Mutational analysis of a nanobody designed against an EAL domain-containing protein

The target is an EAL domain-containing protein from Chromobacteriaceae.

Target sequence, possibly a single domain of the protein: MHYQPQLDCRSGRVIGAEALMRWNSSALGRWVSPADFIPLAERDGFIVELGDWSMAHVMRTLRAWQDAGCLPAGFKMAINLSARQLTPALPARVACLLGETGIAPSLIELEITESYFSPDMAAMADIARQLRRLGLRLAIDDFGTGYSILAHLRHIPANTVKIDRGLTRKVLSVARDHIIMRNLIRMIRDLGMQSVCEGVETAEELAALREMGADAWQGFLSTPAVSAEEFIGFLALAPLKRAG

Starting nanobody sequence: QVQLQESGGGLVQAGGSLRLSCAASGRIFSDANIGWYRQAPGKEREFVATIREDGGTFYADSVKGRFTISRDNAKNTVYLQMNSLKPEDTAVYYCAAGTRREDPQYNIFLITFYWGQGTQVTVSS

Predicted structure:
């Protein structure tokens, strides 16, 4: 697992991280992209076992970071959730892991992709409500890549909407995308949710998103995703000034 | 124009000791958390120790009880005292600093990291 920081657009402080699967294939002698291995794992049904393992691993890692005393106040860890994992059994499994690790549920944000919300919206919304009752946070991920988005925003009790890098990349250069981004960020806020802009690579992009009222960002302007051993040092080096 | 300069690396027998120094120039020292990372051949860089601007310290589990980080504000220097060295401690050791700075061009805040060039520590068995 590798980790990428999420930062507050106004203060510049670290407010969380996203946990990202990485596969170092000894057979291929290289790292394998999630874009290559996640679709294969989903096709074979292995994604459920892999997803459960990664969730447990991330939660144990998060406990170790908490015990080291380096987590900022209000920190959240975003964990990607595959479609096949969103079953009626998931809330009980998450509750079990929370009990085993002893971490506060509010440290965990489960990310659900927009395209996952297929024909049984009511069942998915019910599972999402059960996760929220456990105290977890929920995010809608890959926002702006797919079909009808408004139904998802109306029915899923999410805390966060993550805006895809494709829209961020064009925010300075394409007037239509600039307008879409500004209004999307406003709509997210008016619905009582937080926005996280992905793929921020330049200070100019960040300044524009801050002007629009975006809440948080992640991208190469801060750092790519790094190992747990490197990321704990990032947390330890980052200024942890408290609200004054 | 911030520079971090490591010194004190070298060859040492297992069970021995070394002291690494990191001298900071410019304004970085007073506002920064300063620490040490290491990277062994073929491995990813890993955290070793950090001393915060307020004096708080953090250590990786692999070095707790053996390594001590300290700072001398009068000399703008951070020290890493490494005792009971093991062959597994062999690596290039990097000094690093983290600071929060306002970008004056865009009026935004960024966390900026500065890195030294590294110093080799070799622990023979």
């Amino acid at each position: 697992m590798h980790y990428q920081p999420q930062l507050d657009c106004r203060s510049g402080r670290v407010i969380g991280a996203e946990a990202l699967m990485r596969w170092n294939s000894s057979a291929l002698g290289r790292w394998v992209s999630p874009a290559d291995f996640i679709p294969l794992a989903e096709r074979d049904g292995f994604i459920v076992e892999l997803g459960d393992w990664s969730m447990a691993h991330v939660m144990r890692t998060l406990r170790a970071w908490q015990d080291a005393g380096c987590l900022p106040a209000g920190f959240k860890m975003a964990i990607n959730l595959s479609a096949r994992q969103l079953t009626p059994a998931l809330p009980a499994r998450v509750a079990c892991l929370l009990g085993e690790t002893g971490i506060a549920p509010s440290l965990i944000e489960l990310e659900i992709t927009e395209s996952y919300f297929s024909p049984d919206m009511a069942a998915m919304a019910d599972i999402a409500r059960q996760l929220r009752r456990l105290g977890l946070r929920l995010a809608i991920d890959d926002f702006g890549t797919g079909y009808s988005i408004l139904a998802h925003l109306r029915h899923i009790p999410a805390n966060t909407v993550k805006i895809d890098r494709g829209l961020t990349r064009k925010v300075l250069s394409v007037a239509r995308d600039h307008i879409i981004m500004r209004n999307l960020i406003r709509m997210i806020r008016d619905l009582g949710m937080q926005s996280v802009c992905e793929g921020v690579e330049t200070a100019e992009e960040l300044a524009a998103l801050r002007e629009m009222g975006a809440d948080a960002w992640q991208g190469f302007l801060s750092t790519p995703a790094v190992s747990a051993e490197e990321f704990i040092g990032f947390l330890a080096l980052a200024p942890l000034k408290r609200a004054g | 124009q911030v520079q971090l300069q490591e010194s004190g690396g070298g060859l040492v027998q297992a069970g021995g000791s070394l002291r690494l120094s990191c001298a900071a120039s410019g304004r970085i020292f007073s506002d920064a958390n300063i620490g040490w990372y290491r990277q062994a051949p073929g491995k990813e860089r890993e955290f070793v120790a950090t001393i915060r601007e307020d004096g708080g310290t953090f250590y990786a589990d692999s070095v707790k009880g053996r390594f001590t980080i300290s700072r001398d504000n009068a000399k703008n220097t951070v020290y890493l005292q490494m005792n009971s060295l093991k062959p597994e401690d062999t690596a290039v050791y990097y000094c690093a600093a983290g600071t929060r700075r306002e970008d004056p061009q865009y009026n935004i805040f960024l966390i900026t990291f500065y890195w030294g060039q590294g110093t080799q520590v070799t622990v023979s068995s």

All structures are modelled, and every effect on binding is a prediction drawn from them rather than a measurement.

1. The first mutant introduces Ile34Ser and Phe58Ser into the starting binder, which is the reference until a mutant surpasses it. Ile34, in CDR1, grazes target Leu237, and Phe58, in CDR2, rests against target Gly69. Carrying both mutations, the binder is predicted to attach far less firmly. No reliable pose emerges. Two small polar replacements may remove hydrophobic support from the fold or interface, but their effects cannot be separated.

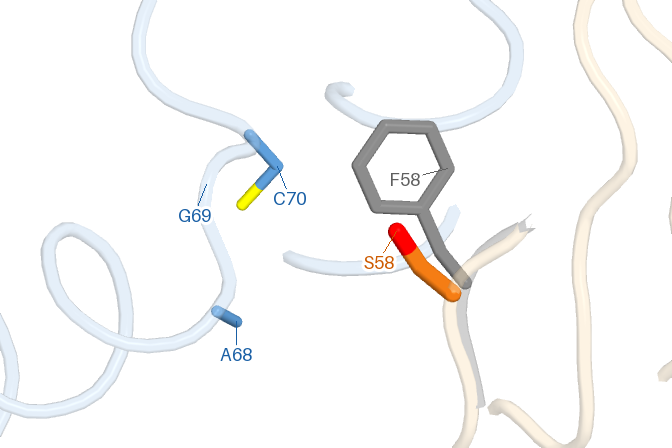
Phe58Ser overlaid on the reference pose near target Ala68, Gly69 and Cys70, with the old side chain gray, the new one orange and target residues blue. Dashes in these pictures mark polar contacts in a single prediction; the discussion ignores those that don't recur across predictions.

2. Asn107Glu changes a CDR3 residue lying just within reach of target Arg210. Computed binding stays about level with the reference, which is retained. Although the charges are complementary, Glu107 remains in marginal contact with the arginine, probably too loosely placed for a salt bridge.

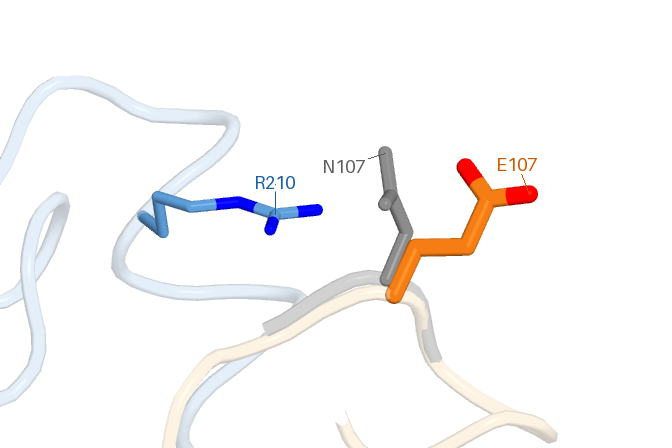
Asn107Glu beside target Arg210.

3. Thr50Leu and Ile108Tyr enlarge two binder residues that face helices: Thr50 contacts target Ala236, and Ile108 contacts target Ala203, Leu206 and Ala207. The pair is expected to weaken binding greatly and is discarded. The binder can no longer be placed with confidence. These close-fitting, alanine-rich surfaces may lack room for one or both larger side chains.

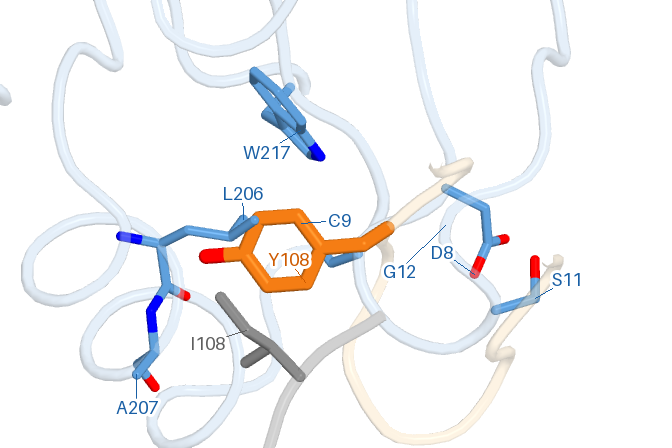
Ile108Tyr overlaid on the reference pose near target Leu206, Ala207 and Trp217.

4. Phe109Tyr and Phe113Ile alter CDR3, where Phe109 lies against target Ser11 and Phe113 against target Phe234 and Leu237. With these mutations the binder is predicted to attach more firmly, and it becomes the reference. Both new residues keep the same partners. Nearby, binder Ile111 trades target Gly12 for Phe234, and binder Arg100 picks up target Gly12. Better hydrophobic packing may explain the gain, which cannot be assigned to either mutation alone.

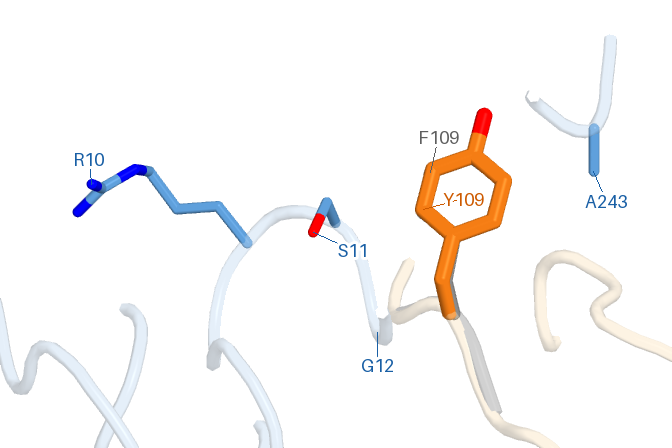
Phe109Tyr beside target Arg10, Ser11 and Gly12.

5. Arg100Ile is paired with Ile108Val. Binder Arg100 hydrogen-bonds to the backbone of target Ser11 and contacts target Gly12, Pro239 and the similarly charged Arg13, while binder Ile108 covers target Ala203, Leu206 and Ala207. Modelled binding rises relative to the reference, and both mutations are carried forward. Ile100 gives up the hydrogen bond but still meets target Arg13 and Pro239, Val108 keeps its helical partners, and binder Tyr106 gains a hydrogen bond to target Glu204. Relief of charge repulsion is a plausible cause, though the smaller valine may also fit better.

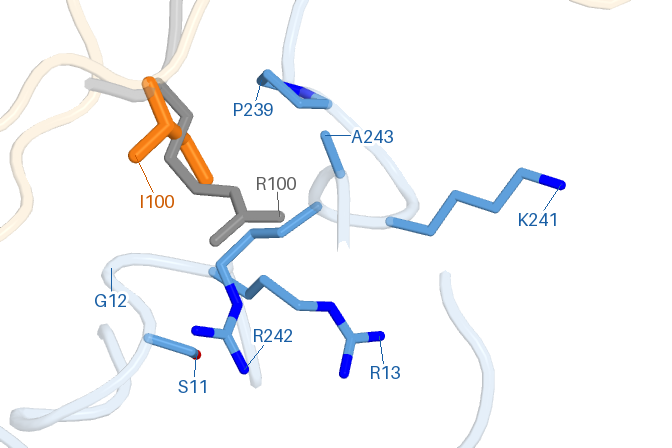
Arg100Ile among target Ser11, Gly12, Arg13 and Pro239.

6. Asp31Asn changes a CDR1 residue with no persistent target contact, and Gly98Ala a CDR3 residue that skims target Leu237 and Pro239. Together they are expected to leave binding essentially as it is, and neither is kept. Ala98 settles against target Leu237, while binder Ile113 loses contact with that leucine, so the changes may offset each other.

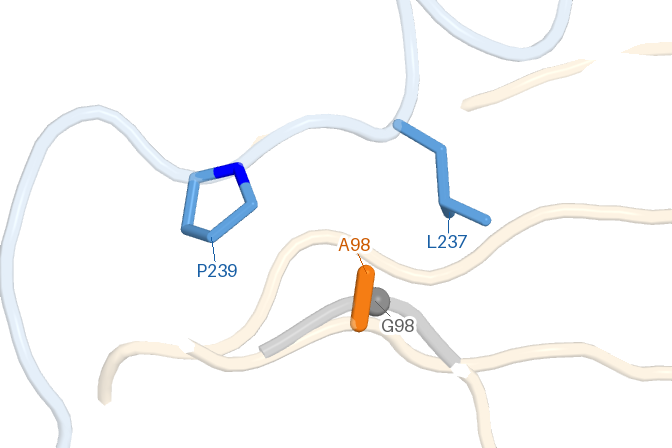
Gly98Ala beside target Leu237 and Pro239.

7. Thr99Val and Asp103Phe affect CDR3 residues in faint contact with target Pro239 and Ala203, respectively. Carrying them, the binder is predicted to attach less firmly, and the reference stands. Val99 remains peripheral and Phe103 finds no lasting partner. Binder Tyr106 loses its hydrogen bond to target Glu204, and binder Val108 loses target Ala203, suggesting that the loop sits less well against this helix.

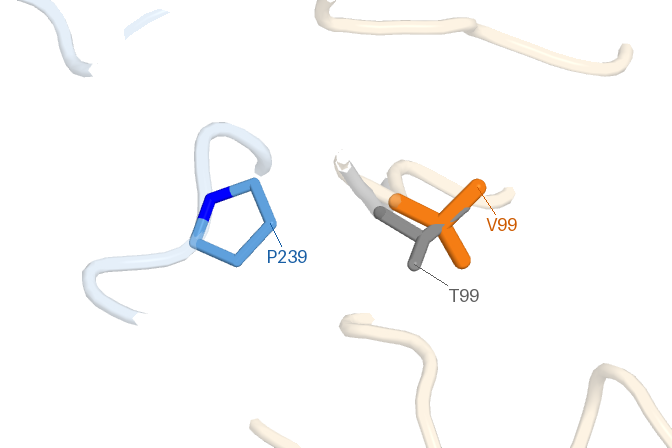
Thr99Val beside target Pro239.

8. Asn33Asp replaces a CDR1 residue that rests on target Leu237 and hydrogen-bonds to the backbone of target Leu237 and Ala238. Predicted binding falls far below the reference, and the mutation is dropped. No dependable pose is found. Aspartate resembles asparagine in shape, but its charged side chain cannot donate hydrogen bonds, so it probably suits the target's backbone carbonyls poorly.

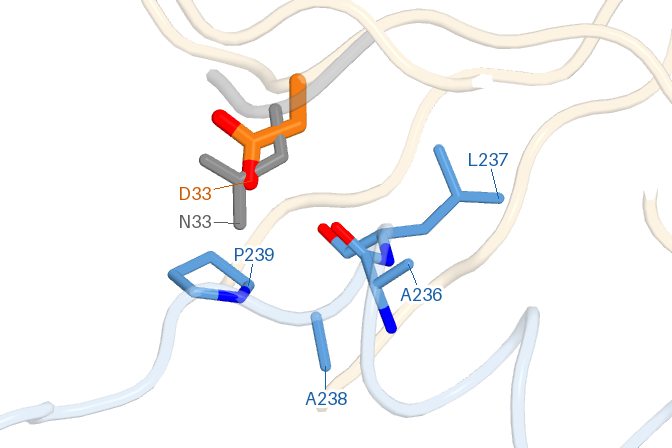
Asn33Asp beside target Ala236, Leu237, Ala238 and Pro239.

9. Gly98Ala alone adds a methyl group where the binder's glycine brushes target Leu237 and Pro239. It is expected to leave binding about the same and is not adopted. Ala98 now packs against both residues, and binder Arg52 gains a hydrogen bond to the backbone of target Leu235. The added contacts do not explain the lack of improvement.

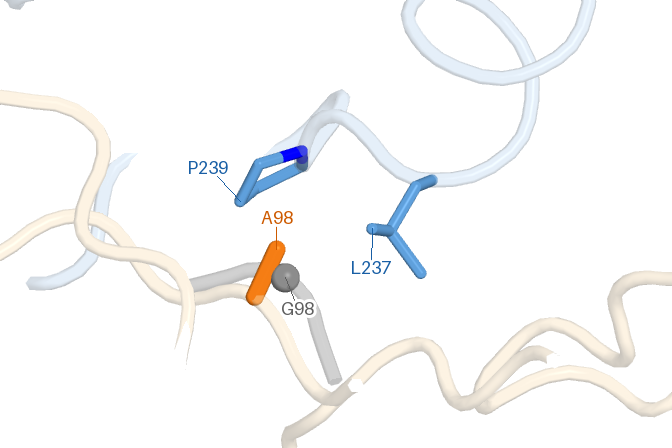
Gly98Ala with target Leu237 and Pro239.

10. Ala96Tyr is combined with Ile100Thr. Binder Ala96 only just reaches target Leu237, whereas Ile100 lies against target Arg13 and Pro239. With this pair the binder is predicted to attach much less firmly, so the reference is unchanged. The modelling yields no trustworthy complex. Tyrosine may crowd the base of CDR3, threonine may weaken nonpolar packing, or both.

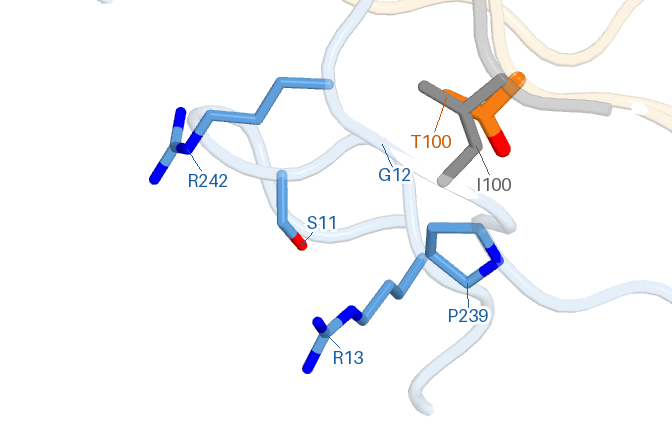
Ile100Thr near target Gly12, Arg13 and Pro239.

11. Phe58Tyr, Thr99Val and Ile100Leu are introduced together. In the current reference, Phe58 contacts target Ala68, Gly69 and Cys70, Thr99 grazes target Pro239, and Ile100 meets target Arg13 and Pro239. Computed binding is roughly level with the reference, which stays. Tyr58 adds a hydrogen bond to the backbone of target Gly69, and Val99 remains marginal. Leu100 shifts to target Gly12 and Arg242 and forms a main-chain hydrogen bond with target Ala243. The new contacts appear to be worth about as much as the old.

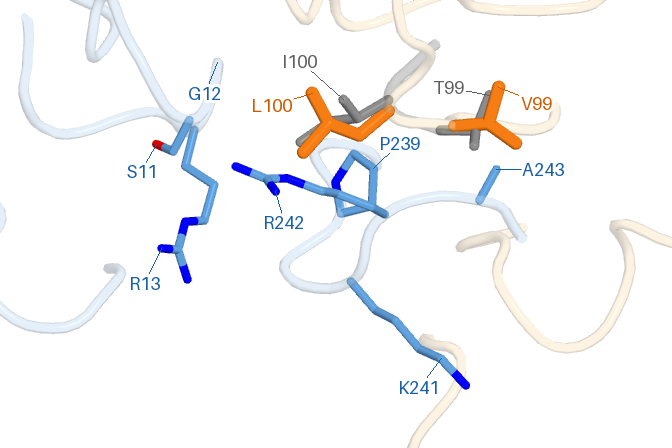
Ile100Leu and Thr99Val near target Gly12, Arg13, Pro239, Arg242 and Ala243.

12. Ile34Leu alters the CDR1 residue that lightly touches target Leu237. It is expected to make little difference to binding and is not retained. Leu34 touches the target just as lightly, consistent with a position whose hydrophobic side chain mainly serves the nanobody's fold.

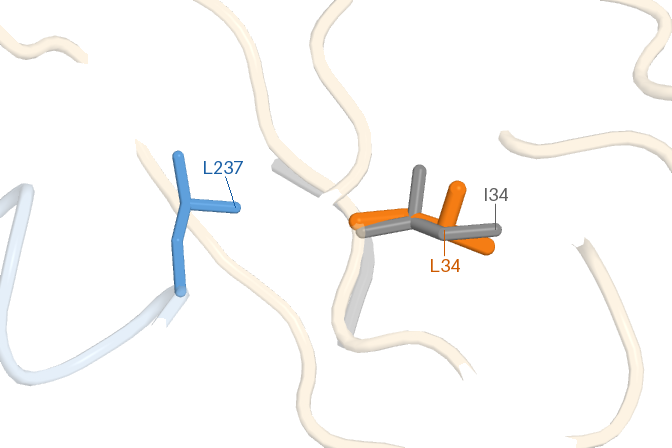
Ile34Leu near target Leu237.

13. Phe58Val removes the binder's aromatic ring from target Ala68, Gly69 and Cys70. Carrying it, the binder is predicted to attach more firmly and becomes the reference. Val58 lies instead against target Ile232 and Ala236. Binder Asn33 and Arg52 gain hydrogen bonds to the backbone of target Ala236 and Leu235, respectively, although binder Ile113 loses target Phe234. A compact hydrophobic residue may let CDR2 settle against this helix, where phenylalanine and tyrosine are bulky and serine offers little nonpolar surface.

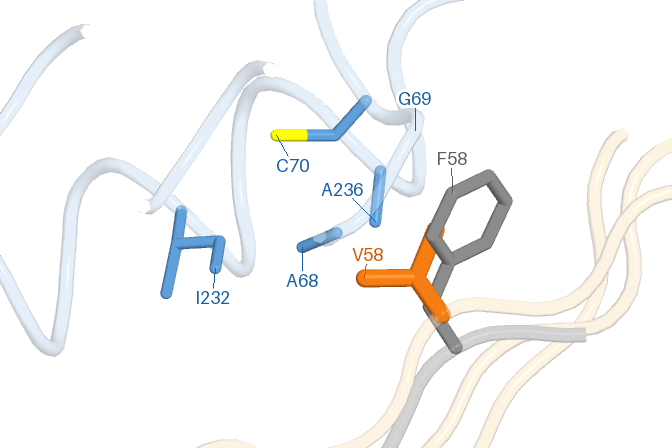
Phe58Val with target Ala68, Gly69, Cys70, Ile232 and Ala236.

14. Thr99Leu lengthens a binder side chain at the fringe of target Pro239 and Ala243. Modelled binding is about flat against the reference, and threonine is kept. Leu99 makes fuller contact with target Ala243, but that residue lies near the chain's end and may be too mobile to contribute much.

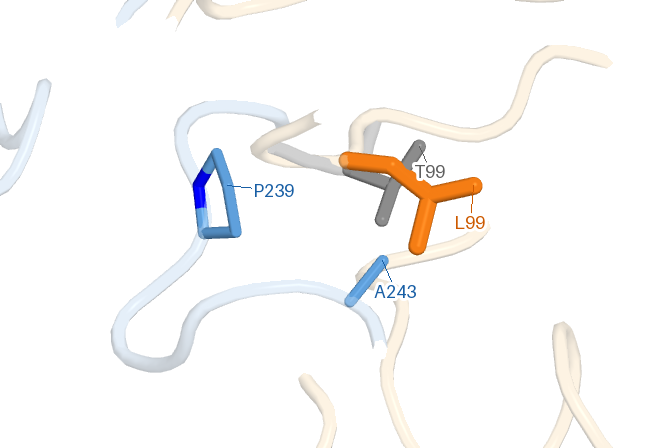
Thr99Leu beside target Pro239 and Ala243.

15. Ala32Tyr, Gly98Ala and Tyr109Pro are combined. Binder Ala32 has no stable target contact, Gly98 skims target Leu237 and Pro239, and Tyr109 now rests on target Arg242. The combination is expected to improve binding, and all three are kept. Tyr32 also lacks a stable partner, Ala98 meets target Leu237, and Pro109 lies against target Ser11 and Gly12. Binder Thr50 gains a hydrogen bond to the backbone of target Ala236, while binder Asn33 loses its bonds to target Ala236 and Ala238. Proline may stiffen CDR3 in a useful shape, but its effect is not isolated, and Gly98Ala alone is neutral in an earlier reference.

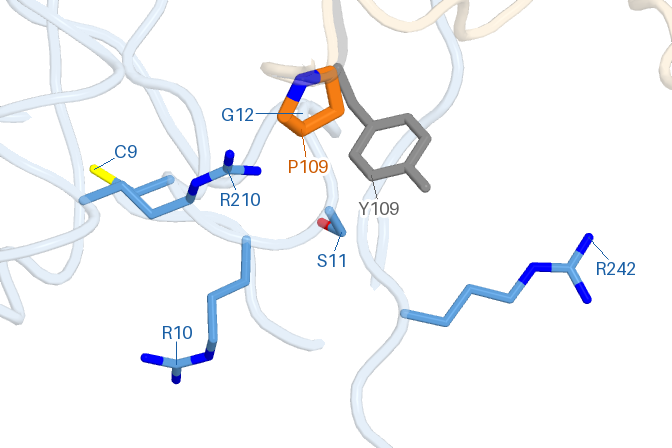
Tyr109Pro near target Ser11, Gly12 and Arg242.

Mutant 15 is the best design overall, with a confidently modelled interface and far better predicted binding than the starting nanobody. Relative to that start, it carries Ala32Tyr, Phe58Val, Gly98Ala, Arg100Ile, Ile108Val, Phe109Pro and Phe113Ile.

Final sequence: QVQLQESGGGLVQAGGSLRLSCAASGRIFSDYNIGWYRQAPGKEREFVATIREDGGTVYADSVKGRFTISRDNAKNTVYLQMNSLKPEDTAVYYCAAATIREDPQYNVPLITIYWGQGTQVTVSS

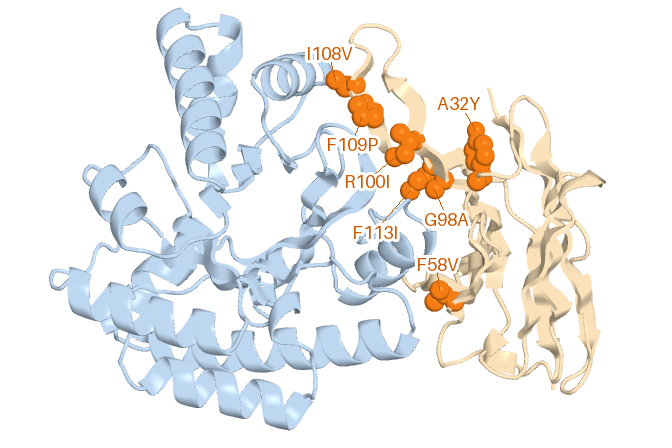
The final complex, with the target pale blue, the binder pale orange and side chains that differ from the start as orange spheres.

The predictions favor a binder that engages the target from Gly233 to Pro239 through both hydrogen bonds and nonpolar packing. Binder Asn33, Tyr37, Thr50 and Arg52 supply side-chain donors to the target backbone, while Phe47, Ile111 and Ile113 supply hydrophobic surface. At a second helix, spanning target Ala203 to Ala207, binder Tyr106 combines packing with a hydrogen bond beside the compact Val108. Valine is favored at binder position 58, and the best combinations place an uncharged aliphatic residue at 100, near target Arg13, and proline at 109.

The clearest change to avoid is aspartate at binder position 33. With less certainty, because the mutations are paired, the predictions also disfavor bulky residues at binder positions 50, 96, 103 and 108, and small polar ones at 34, 58 and 100. Single substitutions at the binder's peripheral positions 98, 99 and 107 bring little predicted benefit, even when they add contacts.